The target is isoform 4 of NLR family CARD domain-containing protein 4, from Boreoeutheria.

Target sequence: MNFIKDNSRALIQRMGMTVIKQITDDLFVWNVLNREEVNIICCEKVEQDAARGIIHMILKKGSESCNLFLKSLKEWNYPLFQDLNGQSLLTA

Starting antibody Fv, numbered sequentially along each chain: VH: EVQLQESGPGLVQPSQSLSITCTVSGFSLDDYYIHWVRQSPGKGLEWLGVIRSEWFLLYNAAFISRLSISKDNSKSQVFFKMNSLQTNDTAIYFCVRSVGLTRAMDYWGQGTLVTVSA VL: DVLMTQTPLSLPVSLGDQASISCRSSQTLLGFSGYNYLEWYLQKPGQSPKLLIYKASNRASGVPDRFSGSGSGTDFTLKISRVEAADLGVYYCFQTSTGPFTFGGGTKLEIK

Predicted complex (target, then binder):
């Protein structure tokens, strides 16, 4: 939860639309987002607004939802996660 | 070489519990999802659940009241326990790997036959 | 739960024929990603299922190009352009759009 709060601006700016779409699908599969919430995110035309929507929703839903978001972020944009976490991207 | 191998009891009596161990090699359990799938003549293939971590665990709702999945990363093992077995739980049980939850199940174990009979 | 309906249940063919197997879902499998969360598996007798197609149309590694997947939303098709003996077995569609994940009932590809 604190990681997402502390990095929300960077996440909004840097996730990218392809990653946002994949994370949204994961969060729906994991029952973090319902169909209505996914539809709201899918209607956003600007990627920063879609990312902001996701981050706002998961922060309201609590720490487990935030942990699932981080799991999805690691899967689809591990370099961004590593950079924000302060770890080297060269870890093999 | 990526491998998954199920080890189960073979024969179980009705109302008893089933325990199956999936031992993996060639990859780290930290990095992958492990699904459980069973196959029976009457019902075909059924997805039972998936584990990645202690906090990431999703069960098929039809089984949630009697199914428990856990793992031990240090032993490269995933554990499947199902309570209150009946004869219609007779099936081949598989553990199956995927890279991501919505990515395909790329490596399957050979399966272990579990027969539930009096 | 998403119901997956496969047709036909049994498909007798001659070697070299084209085969076509249908899978219909009770809900759309199309994600926000633009991908359809549908997979095809082949189970040969005595073996575990093996992945053929993921995301409706992508062949898994090592799968011959005579296998092709198509469709979107709720209607999906697996085609085999020239059936070989190695292609015989039971084909399953599988969805990962909505939990719990569900399989189709299977289609047995067999020789006439």
């Amino acid at each position: 939860m604190n990681f997402i709060k502390d990095n929300s601006r960077a996440l909004i700016q840097r996730m990218g639309m392809t990653v946002i779409k994949q994370i949204t699908d994961d969060l729906f599969v994991w029952n973090v987002l319902n169909r209505e919430e996914v539809n709201i995110i899918c209607c956003e035309k600007v990627e920063q607004d879609a990312a902001r929507g996701i981050i706002h929703m998961i922060l309201k839903k609590g720490s487990e939802s935030c942990n699932l978001f981080l799991k999805s972020l690691k899967e689809w944009n591990y370099p961004l996660f590593q950079d924000l976490n302060g770890q080297s991207l060269l870890t093999a | 070489e990526v491998q998954l191998q199920e080890s189960g009891p073979g024969l179980v009596q009705p109302s008893q519990s089933l325990s199956i161990t999936c031992t993996v090699s060639g990859f780290s359990l930290d990095d992958y999802y492990i699904h459980w799938v069973r196959q029976s003549p009457g019902k075909g293939l059924e997805w039972l659940g998936v584990i990645r971590s202690e906090w990431f665990l999703l069960y098929n709702a039809a089984f949630i009241s009697r199914l428990s999945i856990s793992k031990d990363n240090s032993k490269s093992q995933v554990f499947f326990k199902m309570n209150s077995l009946q004869t219609n739980d007779t099936a081949i049980y598989f553990c199956v790997r995927s890279v991501g939850l919505t990515r395909a199940m790329d490596y399957w174990g050979q399966g272990t036959l579990v027969t539930v009979s009096a | 739960d998403v119901l997956m309906t496969q047709t036909p249940l049994s498909l007798p063919v001659s070697l070299g024929d084209q085969a076509s197997i249908s899978c219909r879902s009770s809900q759309t499998l199309l994600g926000f990603s633009g991908y359809n969360y549908l997979e095809w598996y082949l189970q040969k007798p005595g073996q575990s299922p093996k992945l053929l197609i993921y995301k409706a149309s992508n062949r898994a590694s090592g799968v011959p190009d005579r296998f092709s997947g198509s469709g979107s939303g709720t209607d999906f098709t697996l085609k085999i352009s020239r059936v070989e003996a190695a292609d015989l077995g039971v084909y399953y569609c599988f969805q990962t759009s909505t939990g719990p994940f569900t399989f189709g009932g299977g289609t047995k590809l067999e020789i006439k």

Nothing here is measured; all structures and binding effects are computed predictions.

## Trial 1

Q: Does predicted binding survive light-chain Y37->R intact?

A: No, it weakens. In CDR-L1, Y37 lies against target D25 and hydrogen-bonds to it. Arginine could pair with that acid, yet the variant has no reliable pose, suggesting that tyrosine's shape matters. The starting design remains the reference.

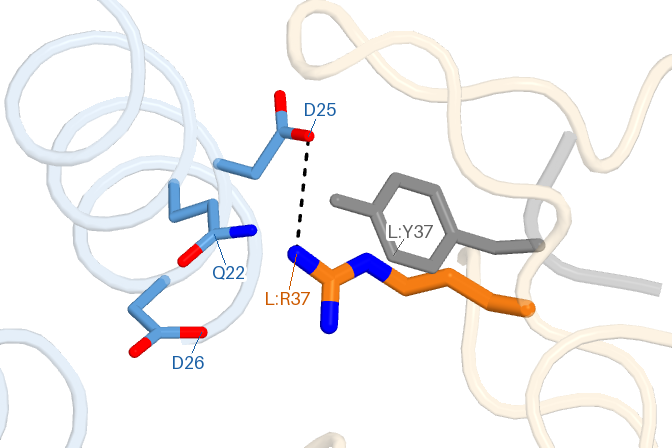
Light-chain Y37->R near target Q22, D25 and D26, with the old side chain gray, the new orange and target residues blue. In every panel, a dashed line is a polar contact in that particular model; the description keeps to bonds found in a majority of the models.

## Trial 2

Q: With heavy-chain L58->V and light-chain K55->H, is the binder predicted to become less sticky?

A: No, about equally sticky. L58 in CDR-H2 only grazes target V29 and N31, and valine makes no lasting contact. Neither does lysine or histidine at position 55 in CDR-L2. Neither substitution is kept.

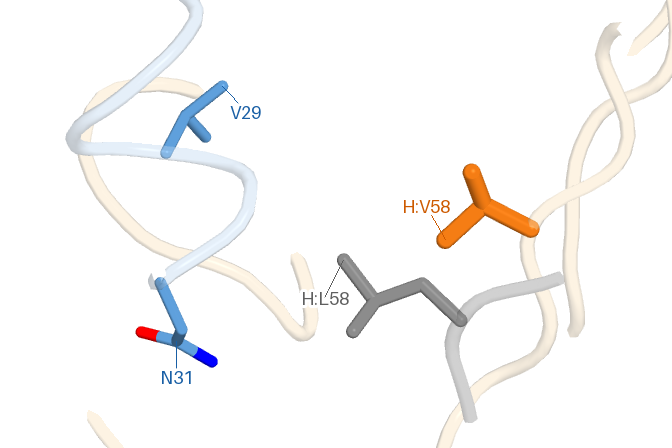
Heavy-chain L58->V with target V29 and N31.

## Trial 3

Q: Does the heavy-chain R103->N variant lose predicted affinity?

A: No, affinity is roughly preserved. R103 in CDR-H3 rests against target W76, while the shorter asparagine has no stable partner. That contact apparently adds little in this design. The reference keeps arginine.

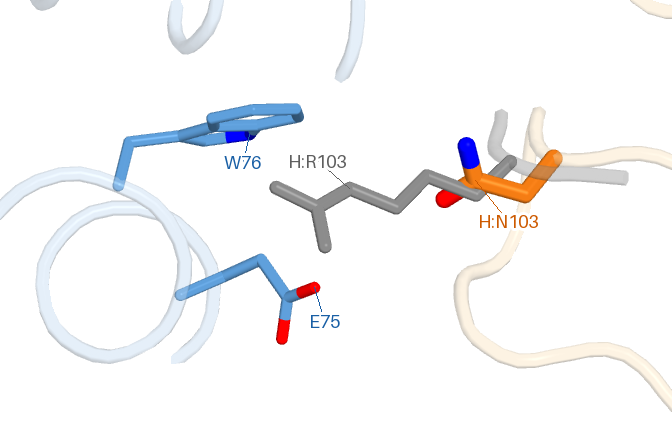
Heavy-chain R103->N with target E75 and W76.

## Trial 4

Q: What would you expect heavy-chain S53->A to do to binding strength?

A: Probably nothing, as the prediction hardly moves. Neither side chain at this CDR-H2 position holds on to the target, so removing the hydroxyl breaks no interface bond. Serine stays.

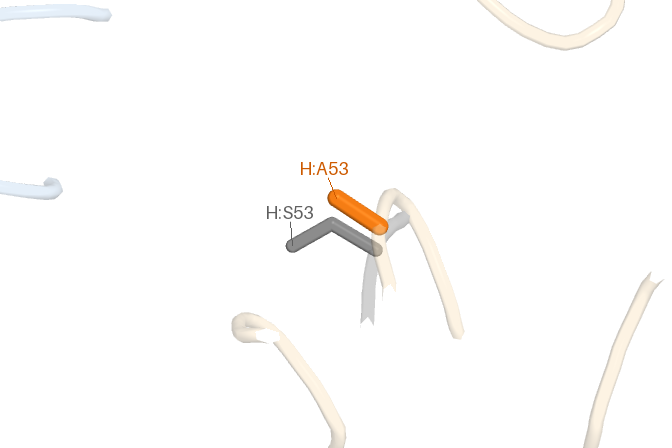
Heavy-chain S53->A, with the old binder laid onto the new pose and no target residue close enough to draw.

## Trial 5

Q: Does modelled binding come through light-chain F32->V and S33->N intact?

A: No, it weakens. In CDR-L1, F32 nestles against target K21, T24, I41 and C42. Its backbone hydrogen-bonds to target D25, as do the backbone and side chain of S33. The variant cannot be placed with confidence. Valine may underfill the patch, or asparagine may disturb the bonds; the paired substitutions cannot tell us which. Both are discarded.

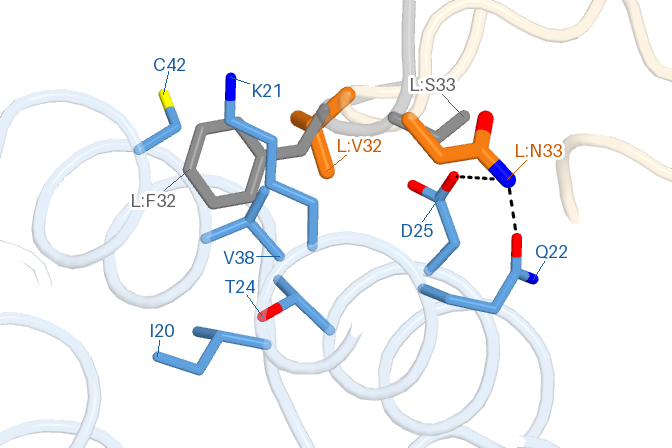
Light-chain F32->V and S33->N with target I20, K21, Q22, T24, D25, V38 and C42.

## Trial 6

Q: With light-chain F32->W, does the modelled binder become less sticky?

A: No, it becomes stickier. Tryptophan keeps phenylalanine's contacts, including the backbone bond to target D25, and also reaches target M17 and I20. Light-chain S33 now leans on target Q22 as well. The larger ring probably buries more of this largely nonpolar patch. This variant becomes the reference.

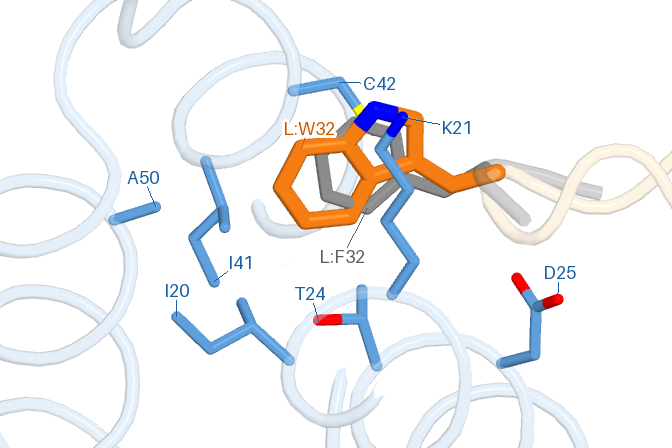
Light-chain F32->W with target I20, K21, T24, D25, I41, C42 and A50.

## Trial 7

Q: Does the variant with heavy-chain L101->I and light-chain G99->M lose computed affinity?

A: No, it gains affinity. In CDR-H3, L101 touches target V29 and W30, whereas isoleucine meets target D26, K71 and S72. In CDR-L3, G99 only brushes target V29, whereas methionine lays its nonpolar side chain against target W30.

Heavy-chain H35 also reaches that ring, and heavy-chain R103 gains a salt bridge to target D26 and a hydrogen bond to the target D25 backbone. Neither substitution can be credited alone, and both enter the reference.

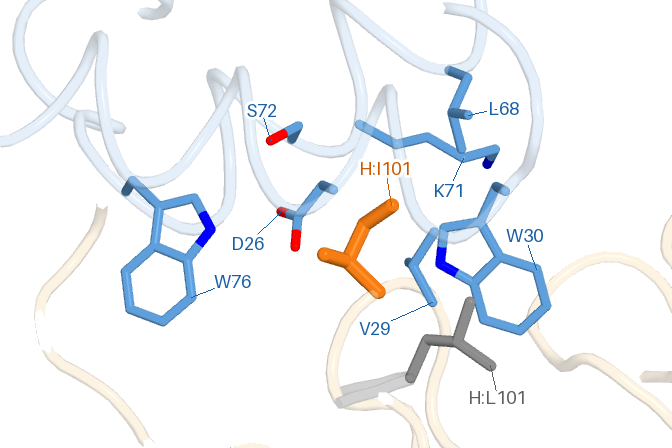
Heavy-chain L101->I with target D26, V29, W30, L68, K71, S72 and W76.

## Trial 8

Q: What effect, if any, would you expect from light-chain S97->V?

A: Probably none; predicted binding is about the same. Serine and valine at this CDR-L3 position both just skim target F28 and V29, so the greasier side chain seems to find little to bury. Heavy-chain H35 leaves target W30 at no evident cost. The reference stands.

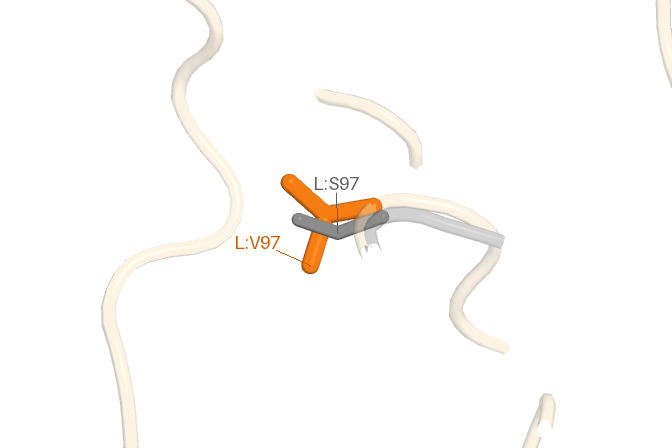
Light-chain S97->V, with no target residue near enough to draw.

## Trial 9

Q: Does predicted binding survive light-chain G31->D intact?

A: No, it weakens sharply. G31 in CDR-L1 lightly touches target D25, and with aspartate no dependable pose emerges. Repulsion between the two acids may contribute, though without a pose the cause is uncertain. Glycine is retained.

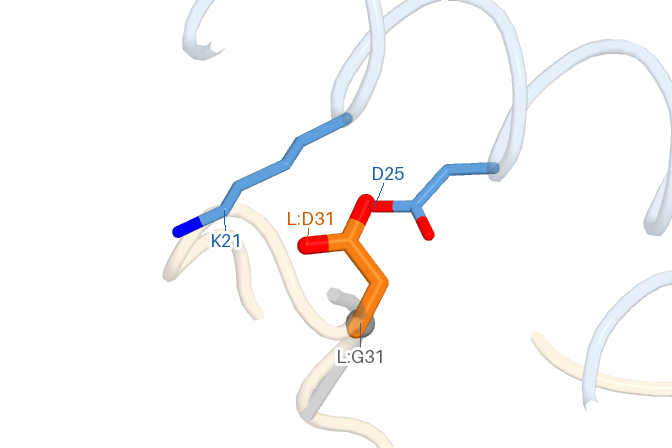
Light-chain G31->D, laid onto the earlier design's pose, with target K21 and D25.

## Trial 10

Q: With heavy-chain F56->M, is the binder expected to become less sticky?

A: Yes, less sticky. F56 in CDR-H2 spans target W30 and L68, but methionine holds only W30. Heavy-chain H35 also loses target W30, and heavy-chain R103 loses its bonds to target D25 and D26. A flat, rigid ring probably braces this region better than a flexible side chain. Phenylalanine stays.

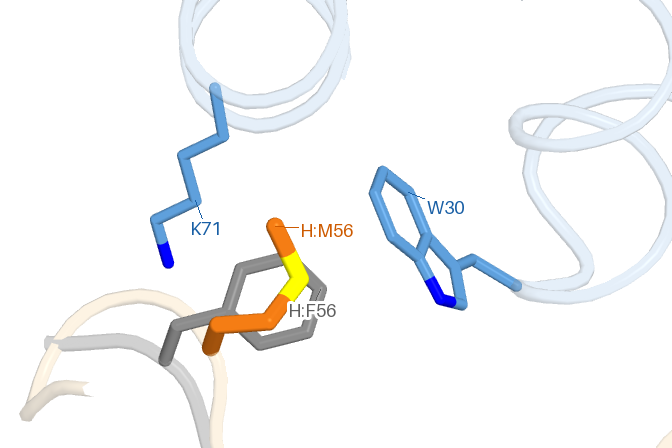
Heavy-chain F56->M, with the old binder laid onto the new pose, beside target W30 and K71.

## Trial 11

Q: Does the heavy-chain Y33->D variant lose predicted affinity?

A: No, it gains affinity. In CDR-H1, tyrosine's contact with target W30 gives way to a salt bridge between aspartate and target K71, and the pose shifts. Heavy-chain R52 now pairs with target E75, while heavy-chain W55 and F56 meet target N67 and K71, respectively.

Heavy-chain H35 and V50 leave target W30, and heavy-chain L58 leaves target N31. Matching the opposite charges on this target helix seems to outweigh the lost packing. This is the new reference.

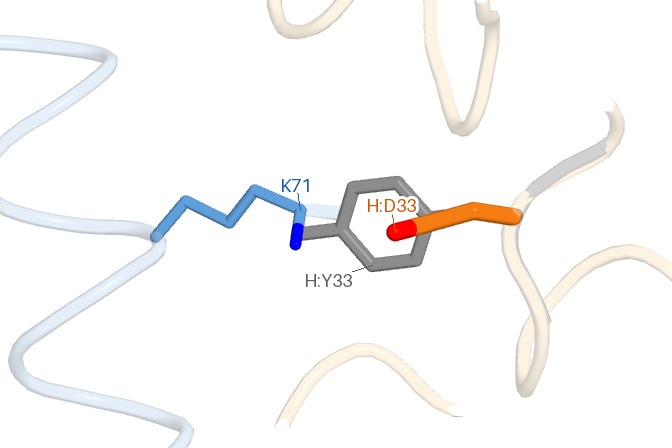
Heavy-chain Y33->D, with the old binder laid onto the new pose, beside target K71.

## Trial 12

Q: What would you expect light-chain W32->P and F101->I to do to binding?

A: Probably weaken it, and the predicted drop is large. W32 covers the patch around target I20 and I41 and bonds to target D25, while F101 in CDR-L3 rests on target V29. The variant has no convincing pose. Both aromatic rings are gone, and proline lacks a backbone NH and constrains the loop, so either substitution could be responsible. Neither is kept.

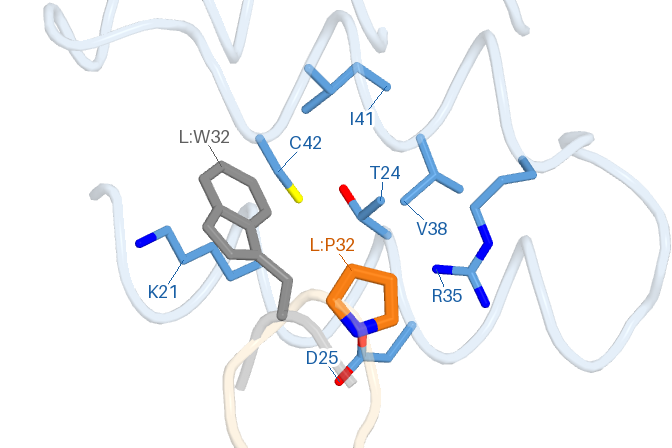
Light-chain W32->P with target K21, T24, D25, R35, V38, I41 and C42.

## Trial 13

Q: Does computed binding survive heavy-chain L58->P intact?

A: Yes, essentially intact. Leucine now sits against target W30, and proline does too. Heavy-chain V50 and R52 gain contact with that ring, and heavy-chain I101 with target D26.

In exchange, heavy-chain R52 loses target E75, heavy-chain F56 loses target K71, and light-chain M99 loses a backbone hydrogen bond to target V29. These changes appear to cancel, and the reference keeps leucine.

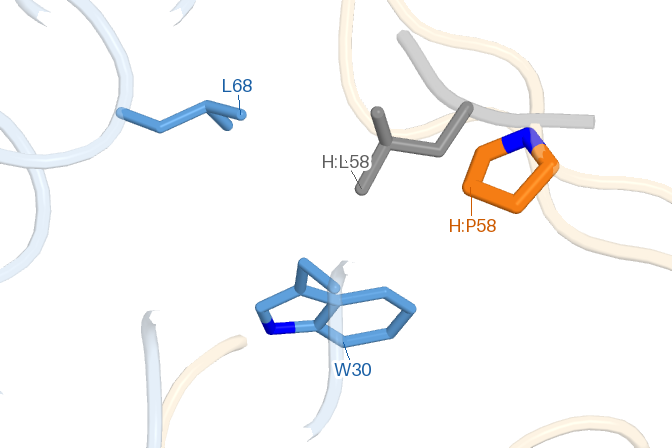
Heavy-chain L58->P with target W30 and L68.

## Trial 14

Q: With heavy-chain D33->Y and light-chain Y35->H, is the binder predicted to become less sticky?

A: Yes, less sticky. Tyrosine returns to target W30, giving up the salt bridge to target K71. In CDR-L1, histidine hydrogen-bonds to target Q22, which Y35 only grazes.

The pose shifts, and heavy-chain L58, G100 and I101 pick up target N31, W30 and K71, respectively. However, the contacts that heavy-chain R52, W55 and F56 gained in trial 11 disappear. That trial points to the loss of aspartate as the likely cause, although histidine's own effect is unknown. The reference is unchanged.

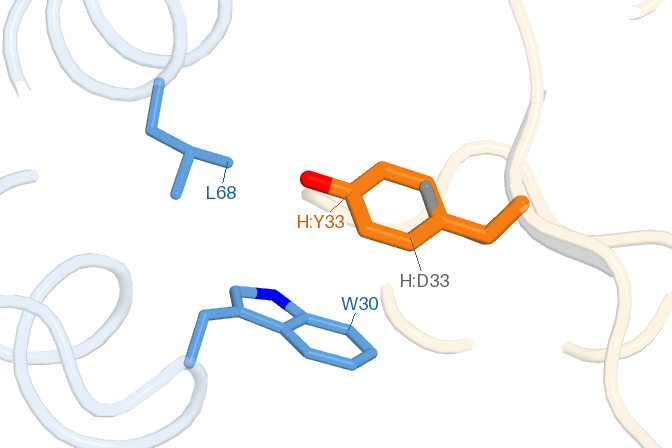
Heavy-chain D33->Y, with the old binder laid onto the new pose, beside target W30 and L68.

## Trial 15

Q: Does the light-chain G31->A variant lose modelled affinity?

A: Yes, a great deal. Alanine presses against target D25, which glycine only brushes, and the contacts do not explain so large a loss. Since alanine is neutral, charge alone cannot account for this position's sensitivity. The substitution is dropped.

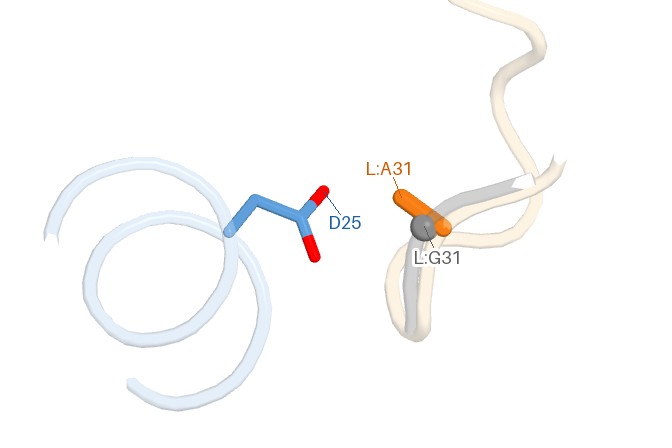
Light-chain G31->A with target D25.

## Trial 16

Q: What would you expect light-chain G31->L to do to binding strength?

A: Probably strengthen it, according to the prediction. Leucine lies against target D25 and extends to target F28. Heavy-chain R103 also trades its contact with target V29 for one with W30 and gains a salt bridge to target E75. Perhaps replacing glycine carries a cost that only a side chain reaching target F28 repays. Leucine is carried forward.

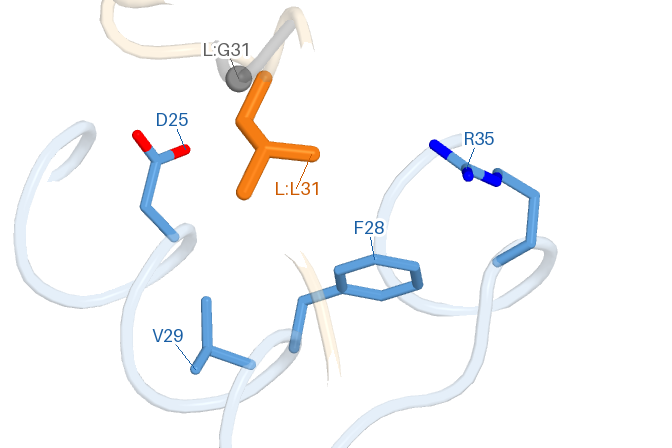
Light-chain G31->L with target D25, F28, V29 and R35.

## What the target wants

The best design carries heavy-chain Y33->D and L101->I with light-chain G31->L, F32->W and G99->M. It has a confidently modelled interface and is predicted to bind far better than the starting design.

Final sequence: VH: EVQLQESGPGLVQPSQSLSITCTVSGFSLDDYDIHWVRQSPGKGLEWLGVIRSEWFLLYNAAFISRLSISKDNSKSQVFFKMNSLQTNDTAIYFCVRSVGITRAMDYWGQGTLVTVSA VL: DVLMTQTPLSLPVSLGDQASISCRSSQTLLLWSGYNYLEWYLQKPGQSPKLLIYKASNRASGVPDRFSGSGSGTDFTLKISRVEAADLGVYYCFQTSTMPFTFGGGTKLEIK

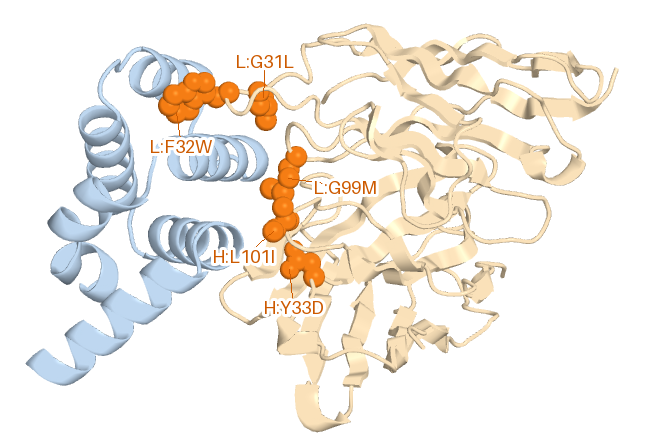
The final complex, with the target pale blue, the binder pale orange and side chains that differ from the start as orange spheres.

On the light chain, the predictions favor a large aromatic at position 32 for the patch around target M17, I20, I41 and C42, and leucine at 31 to reach target F28. They favor keeping the hydrogen bonds from light-chain W32, S33 and Y37 to target D25.

Target V29 and W30 take nonpolar cover from light-chain M99 and F101 and heavy-chain F56 and L58, while heavy-chain I101 ends up against target W76. Nearby, the predictions favor complementary charges, with heavy-chain D33 facing target K71 and heavy-chain R52 facing target E75. Heavy-chain R103 bridges target D26 and E75, though it is dispensable in the starting design.

The predictions disfavor alanine or aspartate at light-chain 31, arginine at light-chain 37 and methionine at heavy-chain 56. Shrinking light-chain 32 also looks risky, although it is tried only alongside other substitutions.